# Swapping side chains on a nanobody against S-adenosylmethionine decarboxylase

The target was S-adenosylmethionine decarboxylase proenzyme from an unclassified Parcubacteria group organism.

Target sequence: MHYGKHLLVEVITKNQKNLSNESFIKKVFEKIIKATKTKKVMPITSYKFPPRSTFQGKISGGLTAFSIISESHLSIHTWPENNYFAFDLFSCKNFNEQQIIKIIKDNFAINQIVYKTIERGMQVNFKNPEPIPERIKNA

Starting nanobody, numbered sequentially along the chain: QVQLQESGGGLVQPGGSLRLSCAASGSDSIFIMMGWYRQAPGKQRELVAAISRKGSTYYADSVKGRFTISRDNAKNTVYLQMNSLKPEDTAVYYCTAFDARTTQLYWGQGTQVTVSS

The two are predicted to dock like this:
Amino acid sequence: MHYGKHLLVEVITKNQKNLSNESFIKKVFEKIIKATKTKKVMPITSYKFPPRSTFQGKISGGLTAFSIISESHLSIHTWPENNYFAFDLFSCKNFNEQQIIKIIKDNFAINQIVYKTIERGMQVNFKNPEPIPERIKNA
Amino acid sequence: QVQLQESGGGLVQPGGSLRLSCAASGSDSIFIMMGWYRQAPGKQRELVAAISRKGSTYYADSVKGRFTISRDNAKNTVYLQMNSLKPEDTAVYYCTAFDARTTQLYWGQGTQVTVSS
């Protein structure tokens, strides 16, 4: 028995395009939420980090976005200066990982992509998240 | 080092009110979402209310109209005003906060709310 899945995705992009664009990132989140067959419970929340400026240009500061959907959540953090982002989807409902990865590939210029799915919830309800109890670790 | 400290729980009669508070420590943190979950004995934890940094809110259907979430961004503090309390609101209430800088969801230790005659 499991109570959900956690999809972890890391991407190296070919360029910085759209990695600091809040509106673009929110539209990608909407596509992903739709693909999970769930509804967001509130508007997607984001924060665009101020760029660090130099005499000849600026170092882009990146973006974090977060959304609570029905019985799950998703987040992204971008590092445009590294052509890189990390995306997390945690859902109590089953979802098609390949569909989520396709959405990411369709919306970003991918150089490299790595992803992993972890089945969660032997002892934890993901709608009410809590750290896995120490007794489960079998240290 | 983000730490969340809940306060304001206790014992109250049905129909009563309580106000929960949760202060988040972390001088460099940007909490773009703060909220409250609850867990009753033998039940699964549920999202009760959430509020974004910009003021957008969510309430579970079971508490709509009775509970009000608010936050003070300068103090990194979230509040839950709980009115018209019912025995089914009895639970441990957990504060949560999502920090945009670390991309981590942080949890408090919980505060007990008991609604009983």
């Amino acid at each position: 028995m499991h109570y959900g899945k956690h999809l972890l995705v890391e991407v190296i992009t070919k360029n910085q395009k759209n990695l600091s664009n809040e509106s673009f990132i929110k539209k990608v989140f909407e596509k992903i939420i739709k693909a999970t067959k769930t509804k967001k419970v509130m508007p997607i929340t984001s924060y665009k980090f101020p760029p660090r400026s130099t005499f000849q240009g600026k170092i882009s500061g990146g973006l974090t976005a977060f959304s609570i959907i029905s019985e799950s959540h998703l987040s992204i953090h971008t590092w445009p200066e590294n052509n890189y982002f990390a995306f997390d989807l945690f859902s109590c409902k089953n979802f098609n990982e390949q569909q989520i990865i396709k959405i990411i590939k369709d919306n970003f210029a991918i150089n490299q992509i790595v992803y992993k799915t972890i089945e969660r919830g032997m002892q934890v309800n993901f709608k009410n998240p809590e750290p896995i109890p120490e007794r489960i670790k079998n240290a | 080092q983000v730490q969340l400290q809940e306060s304001g729980g206790g014992l109250v009669q049905p129909g009563g009110s309580l106000r929960l508070s949760c202060a988040a420590s972390g001088s460099d943190s940007i909490f773009i979402m703060m909220g409250w979950y609850r867990q009753a004995p033998g039940k699964q934890r549920e999202l009760v209310a959430a509020i974004s940094r910009k003021g957008s809110t969510y309430y579970a259907d079971s508490v709509k109209g009775r509970f009000t979430i608010s936050r003070d961004n300068a103090k990194n503090t979230v509040y839950l005003q709980m009115n018209s309390l019912k025995p089914e609101d009895t639970a441990v209430y957990y504060c949560t906060a999502f920090d945009a800088r670390t991309t981590q969801l942080y949890w408090g230790q919980g505060t007990q709310v008991t609604v009983s005659s």

All structures and outcomes here were computed, not measured in an experiment.

## Trial 1: F98Y and L105Y

Following F98Y and L105Y, both in the binder's CDR3, the target was predicted to be bound far worse than by the starting design. F98 had rested against the target's T64, F66 and S75, while L105 had no consistent partner. The variant could not be placed reliably, and neither tyrosine could be blamed alone.

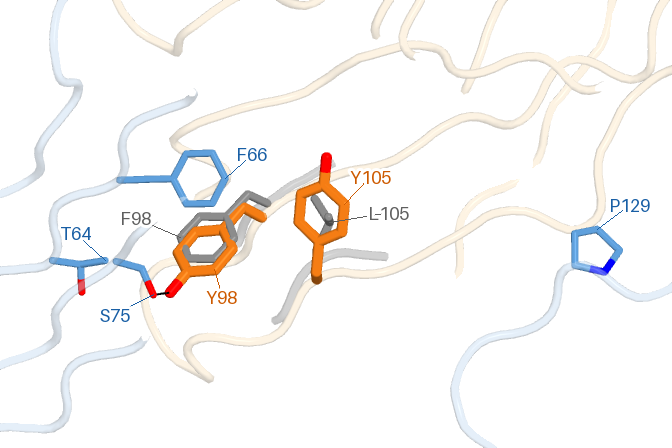
F98Y and L105Y near the target's T64, F66 and S75, with old side chains gray, new ones orange and target residues blue. Throughout, dashed lines are the polar contacts of just the one model drawn; only those that persist from model to model count as bonds in the text.

## Trial 2: S52P and L105I

Predicted affinity after S52P and L105I stood below that of the current lead, still the starting design. S52, in CDR2, had leaned on the target's T45, and the variant's binding position was uncertain. Proline may have strained the loop, though the isoleucine could also have contributed.

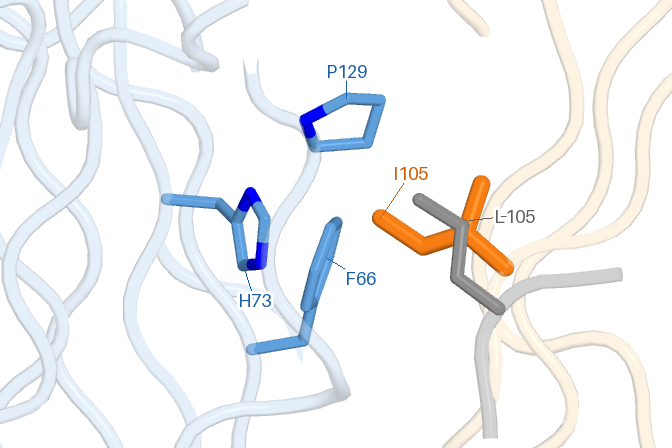
L105I near the target's F66, H73 and P129.

## Trial 3: F98W

Against the current lead, the F98W variant lost heavily on predicted affinity. No dependable arrangement of the complex emerged. Tryptophan is bulkier than phenylalanine and carries a polar NH, so the site formed by the target's T64, F66 and S75 may suit only a smaller, fully nonpolar ring.

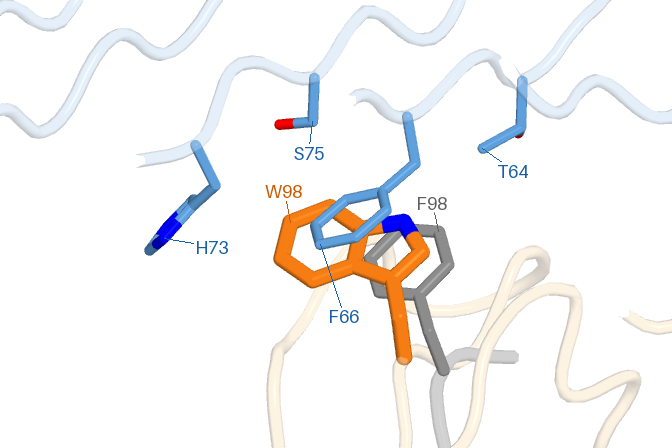
F98W beside the target's T64, F66, H73 and S75.

## Trial 4: A100D

Under A100D, the modelled interface became much weaker. This CDR3 alanine had sat against the target's T64 and used its backbone to hydrogen-bond with T64 and H77. The variant had no clear binding position, perhaps because such a close approach leaves little room or water for a charged side chain.

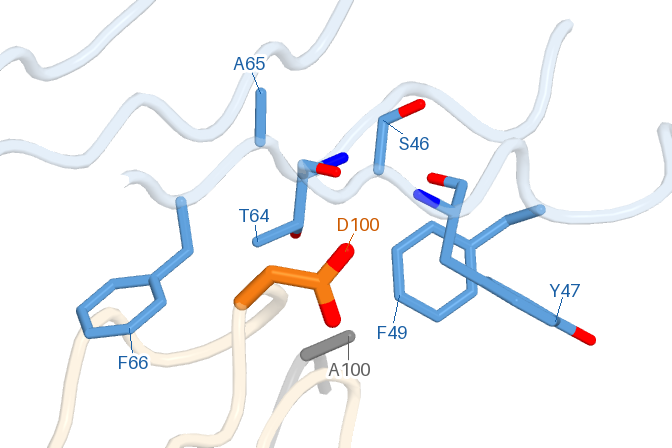
A100D overlaid on the earlier design's pose, near the target's F49, T64 and F66.

## Trial 5: I32T

According to the prediction, I32T made the binder far worse at holding the target. I32, in CDR1, had lain along the target's strand residues T45, S46 and Y47, whereas the variant found no convincing fit. Threonine is also branched, but it is shorter and polar, and probably covers that strand less well.

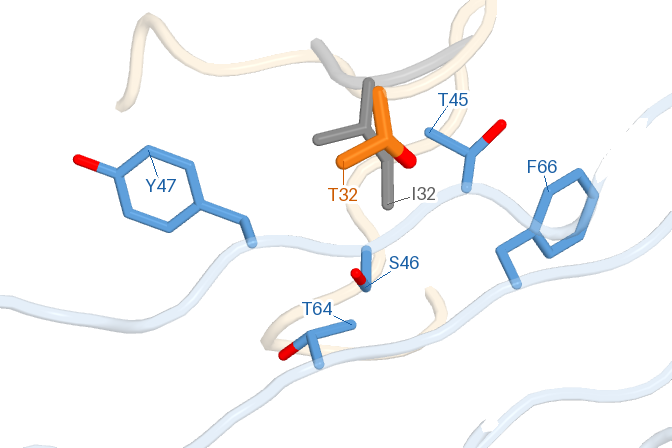
I32T overlaid on the earlier design's pose, beside the target's T45, S46 and Y47.

## Trial 6: Y58H

For the modelled complex, Y58H was roughly an affinity-neutral change. The CDR2 tyrosine had covered the target's loop residues V41 and M42. Histidine stayed on V41 and hydrogen-bonded to its backbone, but both it and the binder's M33 lost touch with M42. Gain and losses may have cancelled, and the swap was not kept.

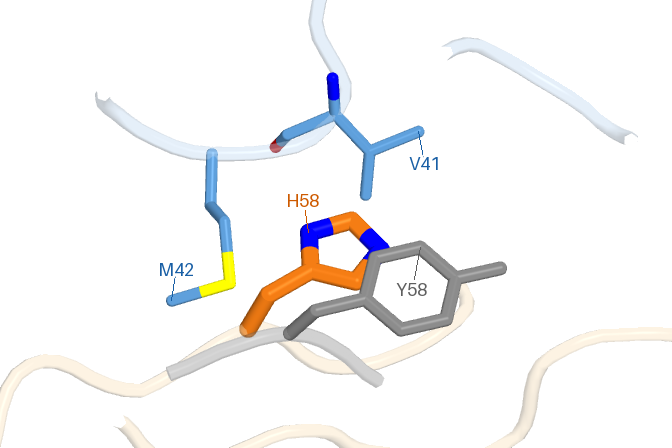
Y58H beside the target's V41 and M42.

## Trial 7: Y58F

Following Y58F, the target was predicted to be bound about as well as by the current lead. Phenylalanine held on to the target's V41 but not M42. The tyrosine hydroxyl therefore seemed dispensable, although removing it brought no benefit and Y58 stayed.

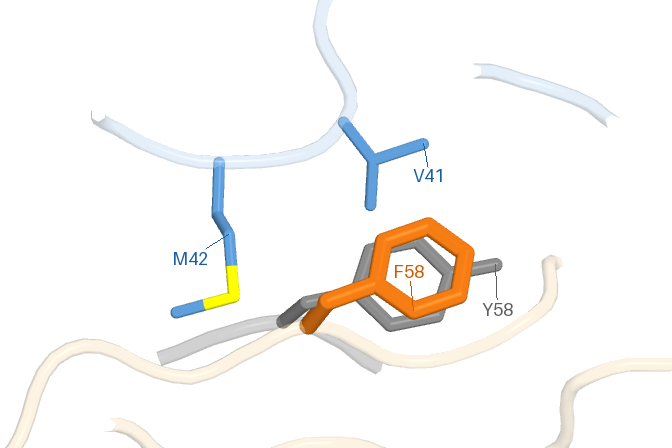
Y58F next to the target's V41 and M42.

## Trial 8: I32S

Predicted affinity after I32S stood far below that of the current lead. As with threonine, the contacts with the target's T45, S46 and Y47 gave way to an uncertain placement. Both results suggested that this position needs hydrophobic bulk, although they could not separate size from polarity.

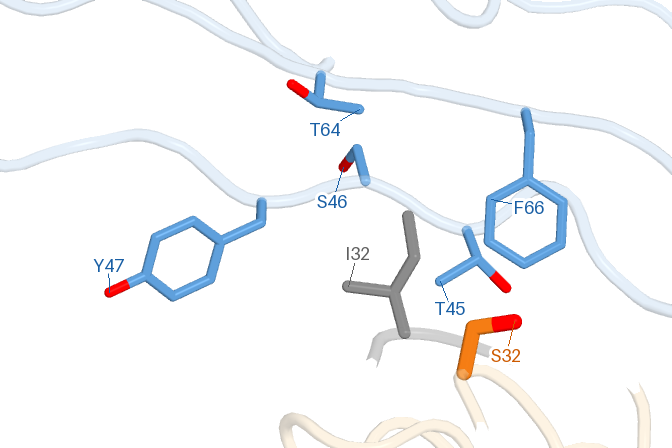
I32S beside the target's T45, S46 and Y47.

## Trial 9: I30Y

Against the current lead, the I30Y variant lost by a wide margin on predicted affinity. I30, in CDR1, had nestled against the target's Y47. Aromatic rings often pair well, but this variant did not settle reliably on the target, possibly because tyrosine's shape did not fit where isoleucine's had.

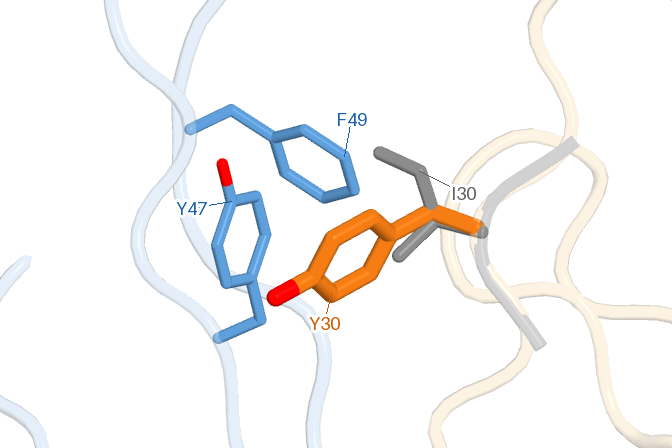
I30Y near the target's Y47 and F49.

## Trial 10: T103Q

Under T103Q, the modelled interface became stronger. The CDR3 threonine had contacted only the target's H77. Glutamine kept that contact, added I76, and hydrogen-bonded to the side chain of S75 and the backbones of S75 and A86, while the binder shifted position. Its longer reach and amide tip probably let it satisfy polar groups on these strands. This variant became the current lead.

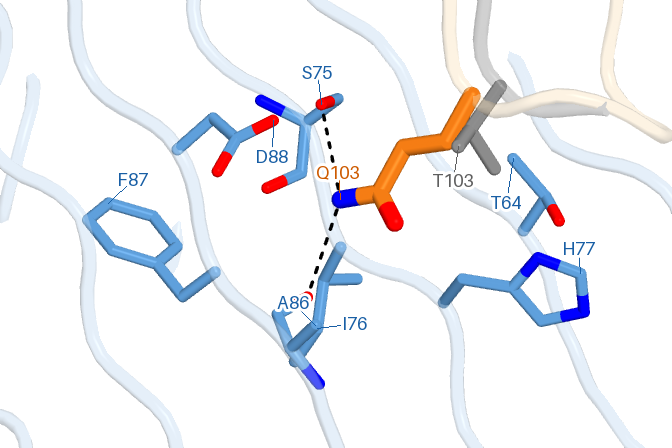
T103Q among the target's S75, I76, H77 and A86.

## Trial 11: Q103I

According to the prediction, Q103I made the binder worse at holding the target. Isoleucine retained only the target's H77, giving up I76 and the hydrogen bonds. The binder's L105, which in the lead now rested on the target's H73, also lost that contact. This supported the idea that position 103 benefits from a long, polar side chain.

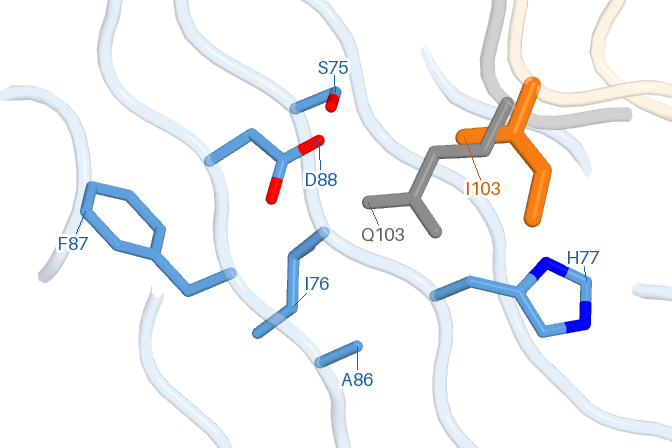
Q103I among the target's S75, I76, H77 and A86.

## Trial 12: I51L

For the modelled complex, I51L was an affinity-enhancing change. The CDR2 isoleucine had no lasting target contact, and leucine merely grazed the target's M42, so the contacts did not explain the gain. The swap joined T103Q in the current lead.

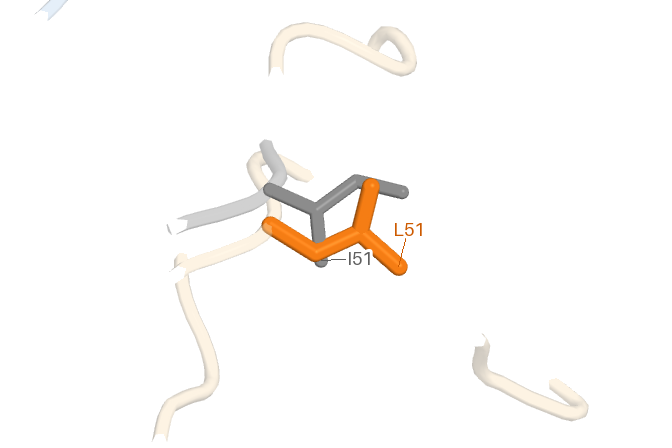
I51L, with no target residue near enough to be drawn.

## Trial 13: I30L

Following I30L, the target was predicted to be bound far worse than by the current lead. The complex could no longer be placed with confidence. Leucine matches isoleucine in size and greasiness but branches farther from the backbone, so the fit against the target's Y47 may depend on precise shape.

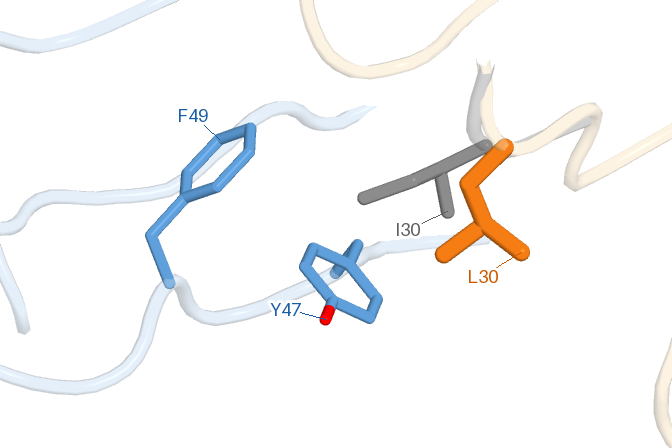
I30L overlaid on the earlier design's pose, near the target's Y47 and F49.

## Trial 14: I30L and Q104H

Predicted affinity after I30L and Q104H stood far below that of the current lead. I30 had lain against the target's Y47, while Q104, in CDR3, had only brushed the target's N128. The placement was again unreliable. Since I30L had done this by itself, the trial said little about histidine.

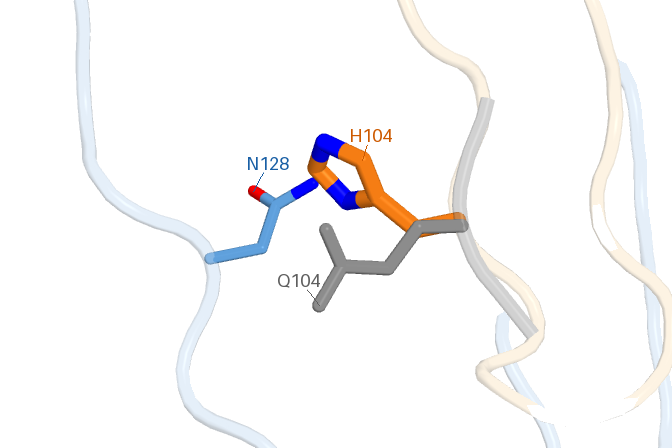
Q104H overlaid on the earlier design's pose, near the target's N128.

## Trial 15: L105Y

Against the current lead, the L105Y variant lost badly on predicted affinity. Tyrosine kept leucine's contact with the target's H73 and added F66, and the backbone of the binder's I32 gained a hydrogen bond to the target's T45. However, the binder's Q103 lost its hydrogen bonds to S75 and its contact with I76. The larger ring may have nudged CDR3 away from interactions worth more than the new ones.

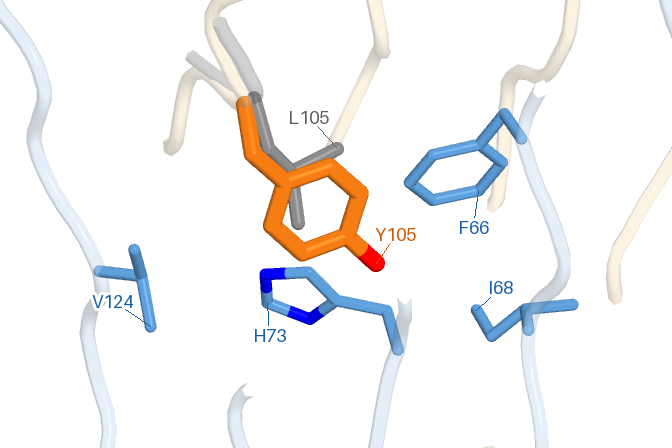
L105Y near the target's F66, I68 and H73.

## Trial 16: Y58L

Under Y58L, the modelled interface became far weaker. Leucine touched the target's V41 and M42 just as tyrosine had, so the contacts did not account for the drop. Because histidine and phenylalanine had been tolerated in the starting design, a flat aromatic ring may be what matters here.

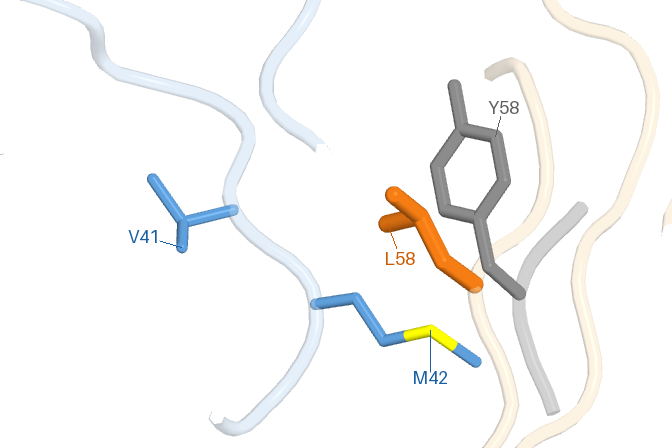
Y58L beside the target's V41 and M42.

## Trial 17: M33F and S56D

According to the prediction, M33F and S56D together made the binder better at holding the target. In CDR1, phenylalanine took over methionine's contacts with the target's M42, F66 and I68. In CDR2, aspartate sat against the target's P43, as serine had. The binder's R53 gained contact with the target's Y47, while its framework residue L47 left I68.

A rigid ring might fill that hydrophobic patch better, but neither swap was tested alone, so the credit could not be assigned. Both entered the current lead.

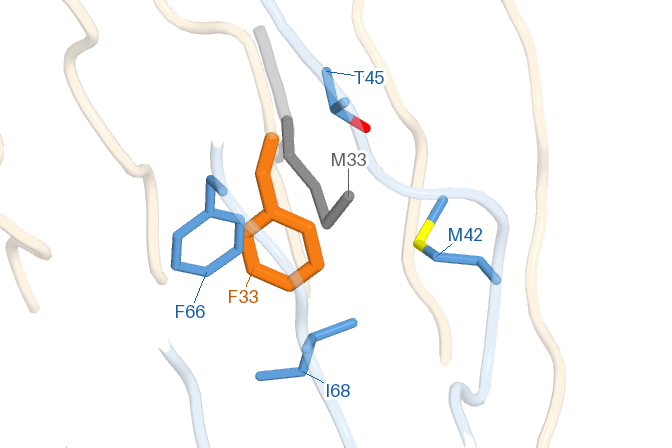
M33F among the target's M42, T45, F66 and I68.

## Trial 18: I30V and Y58D

For the modelled complex, I30V with Y58D was a strongly affinity-reducing change. I30 had touched the target's Y47 and F49, and Y58 its V41 and M42, but the variant had no trustworthy binding position. Valine offers less hydrophobic surface, and aspartate puts a charge against nonpolar side chains, so either could have been responsible.

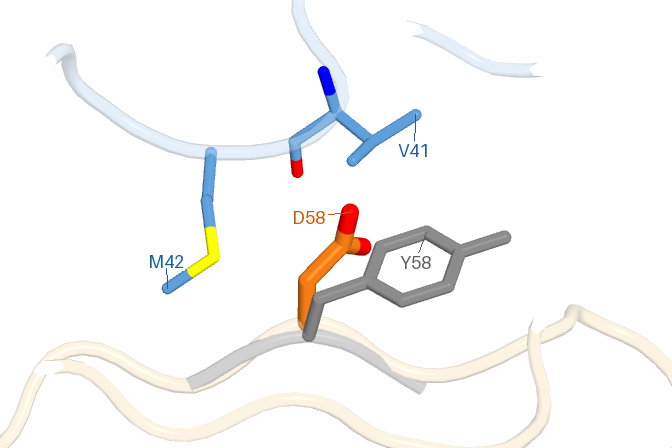
Y58D overlaid on the earlier design's pose, beside the target's V41 and M42.

## The best design and what the target wants

The best design came from trial 17 and carried M33F, I51L, S56D and T103Q. Its predicted binding was far better than that of the start, though the modelled interface earned only moderate confidence.

Final sequence: QVQLQESGGGLVQPGGSLRLSCAASGSDSIFIFMGWYRQAPGKQRELVAALSRKGDTYYADSVKGRFTISRDNAKNTVYLQMNSLKPEDTAVYYCTAFDARTQQLYWGQGTQVTVSS

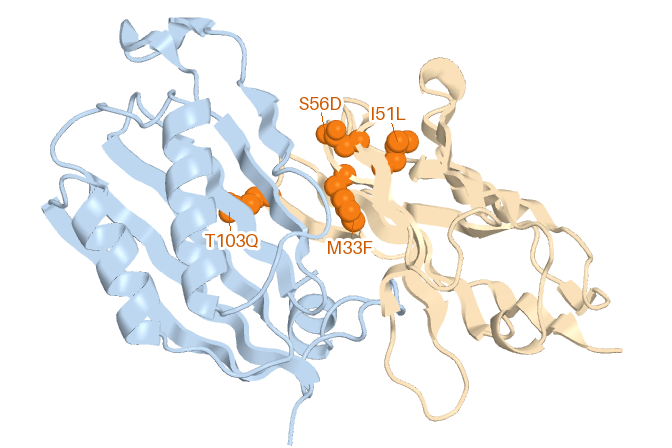
The whole final complex, with the target pale blue, the binder pale orange and side chains that differ from the start as orange spheres.

The predictions favor well-fitted hydrophobic side chains over the target's strands. On the binder, that means isoleucine at 30 against the target's Y47 and F49, isoleucine at 32 against T45, and phenylalanine at 98 against T64, F66 and S75. They also favor an aromatic ring at 58 over the target's V41, a small residue at 100 beside T64, and leucine at 105 against H73.

The clearest polar preference is glutamine at 103, hydrogen-bonding to the target's S75 and the backbone of A86. The binder's F33, on the target's M42, F66 and I68, is supported only together with D56, and L51 is favored without a clear structural reason.

The predictions argue against leucine or tyrosine at 30, small polar residues at 32, leucine at 58, tryptophan at 98, aspartate at 100, isoleucine at 103 and tyrosine at 105. Possible repulsions between the binder's K54 and the target's K26, and between the binder's R101 and the target's R52, went untested.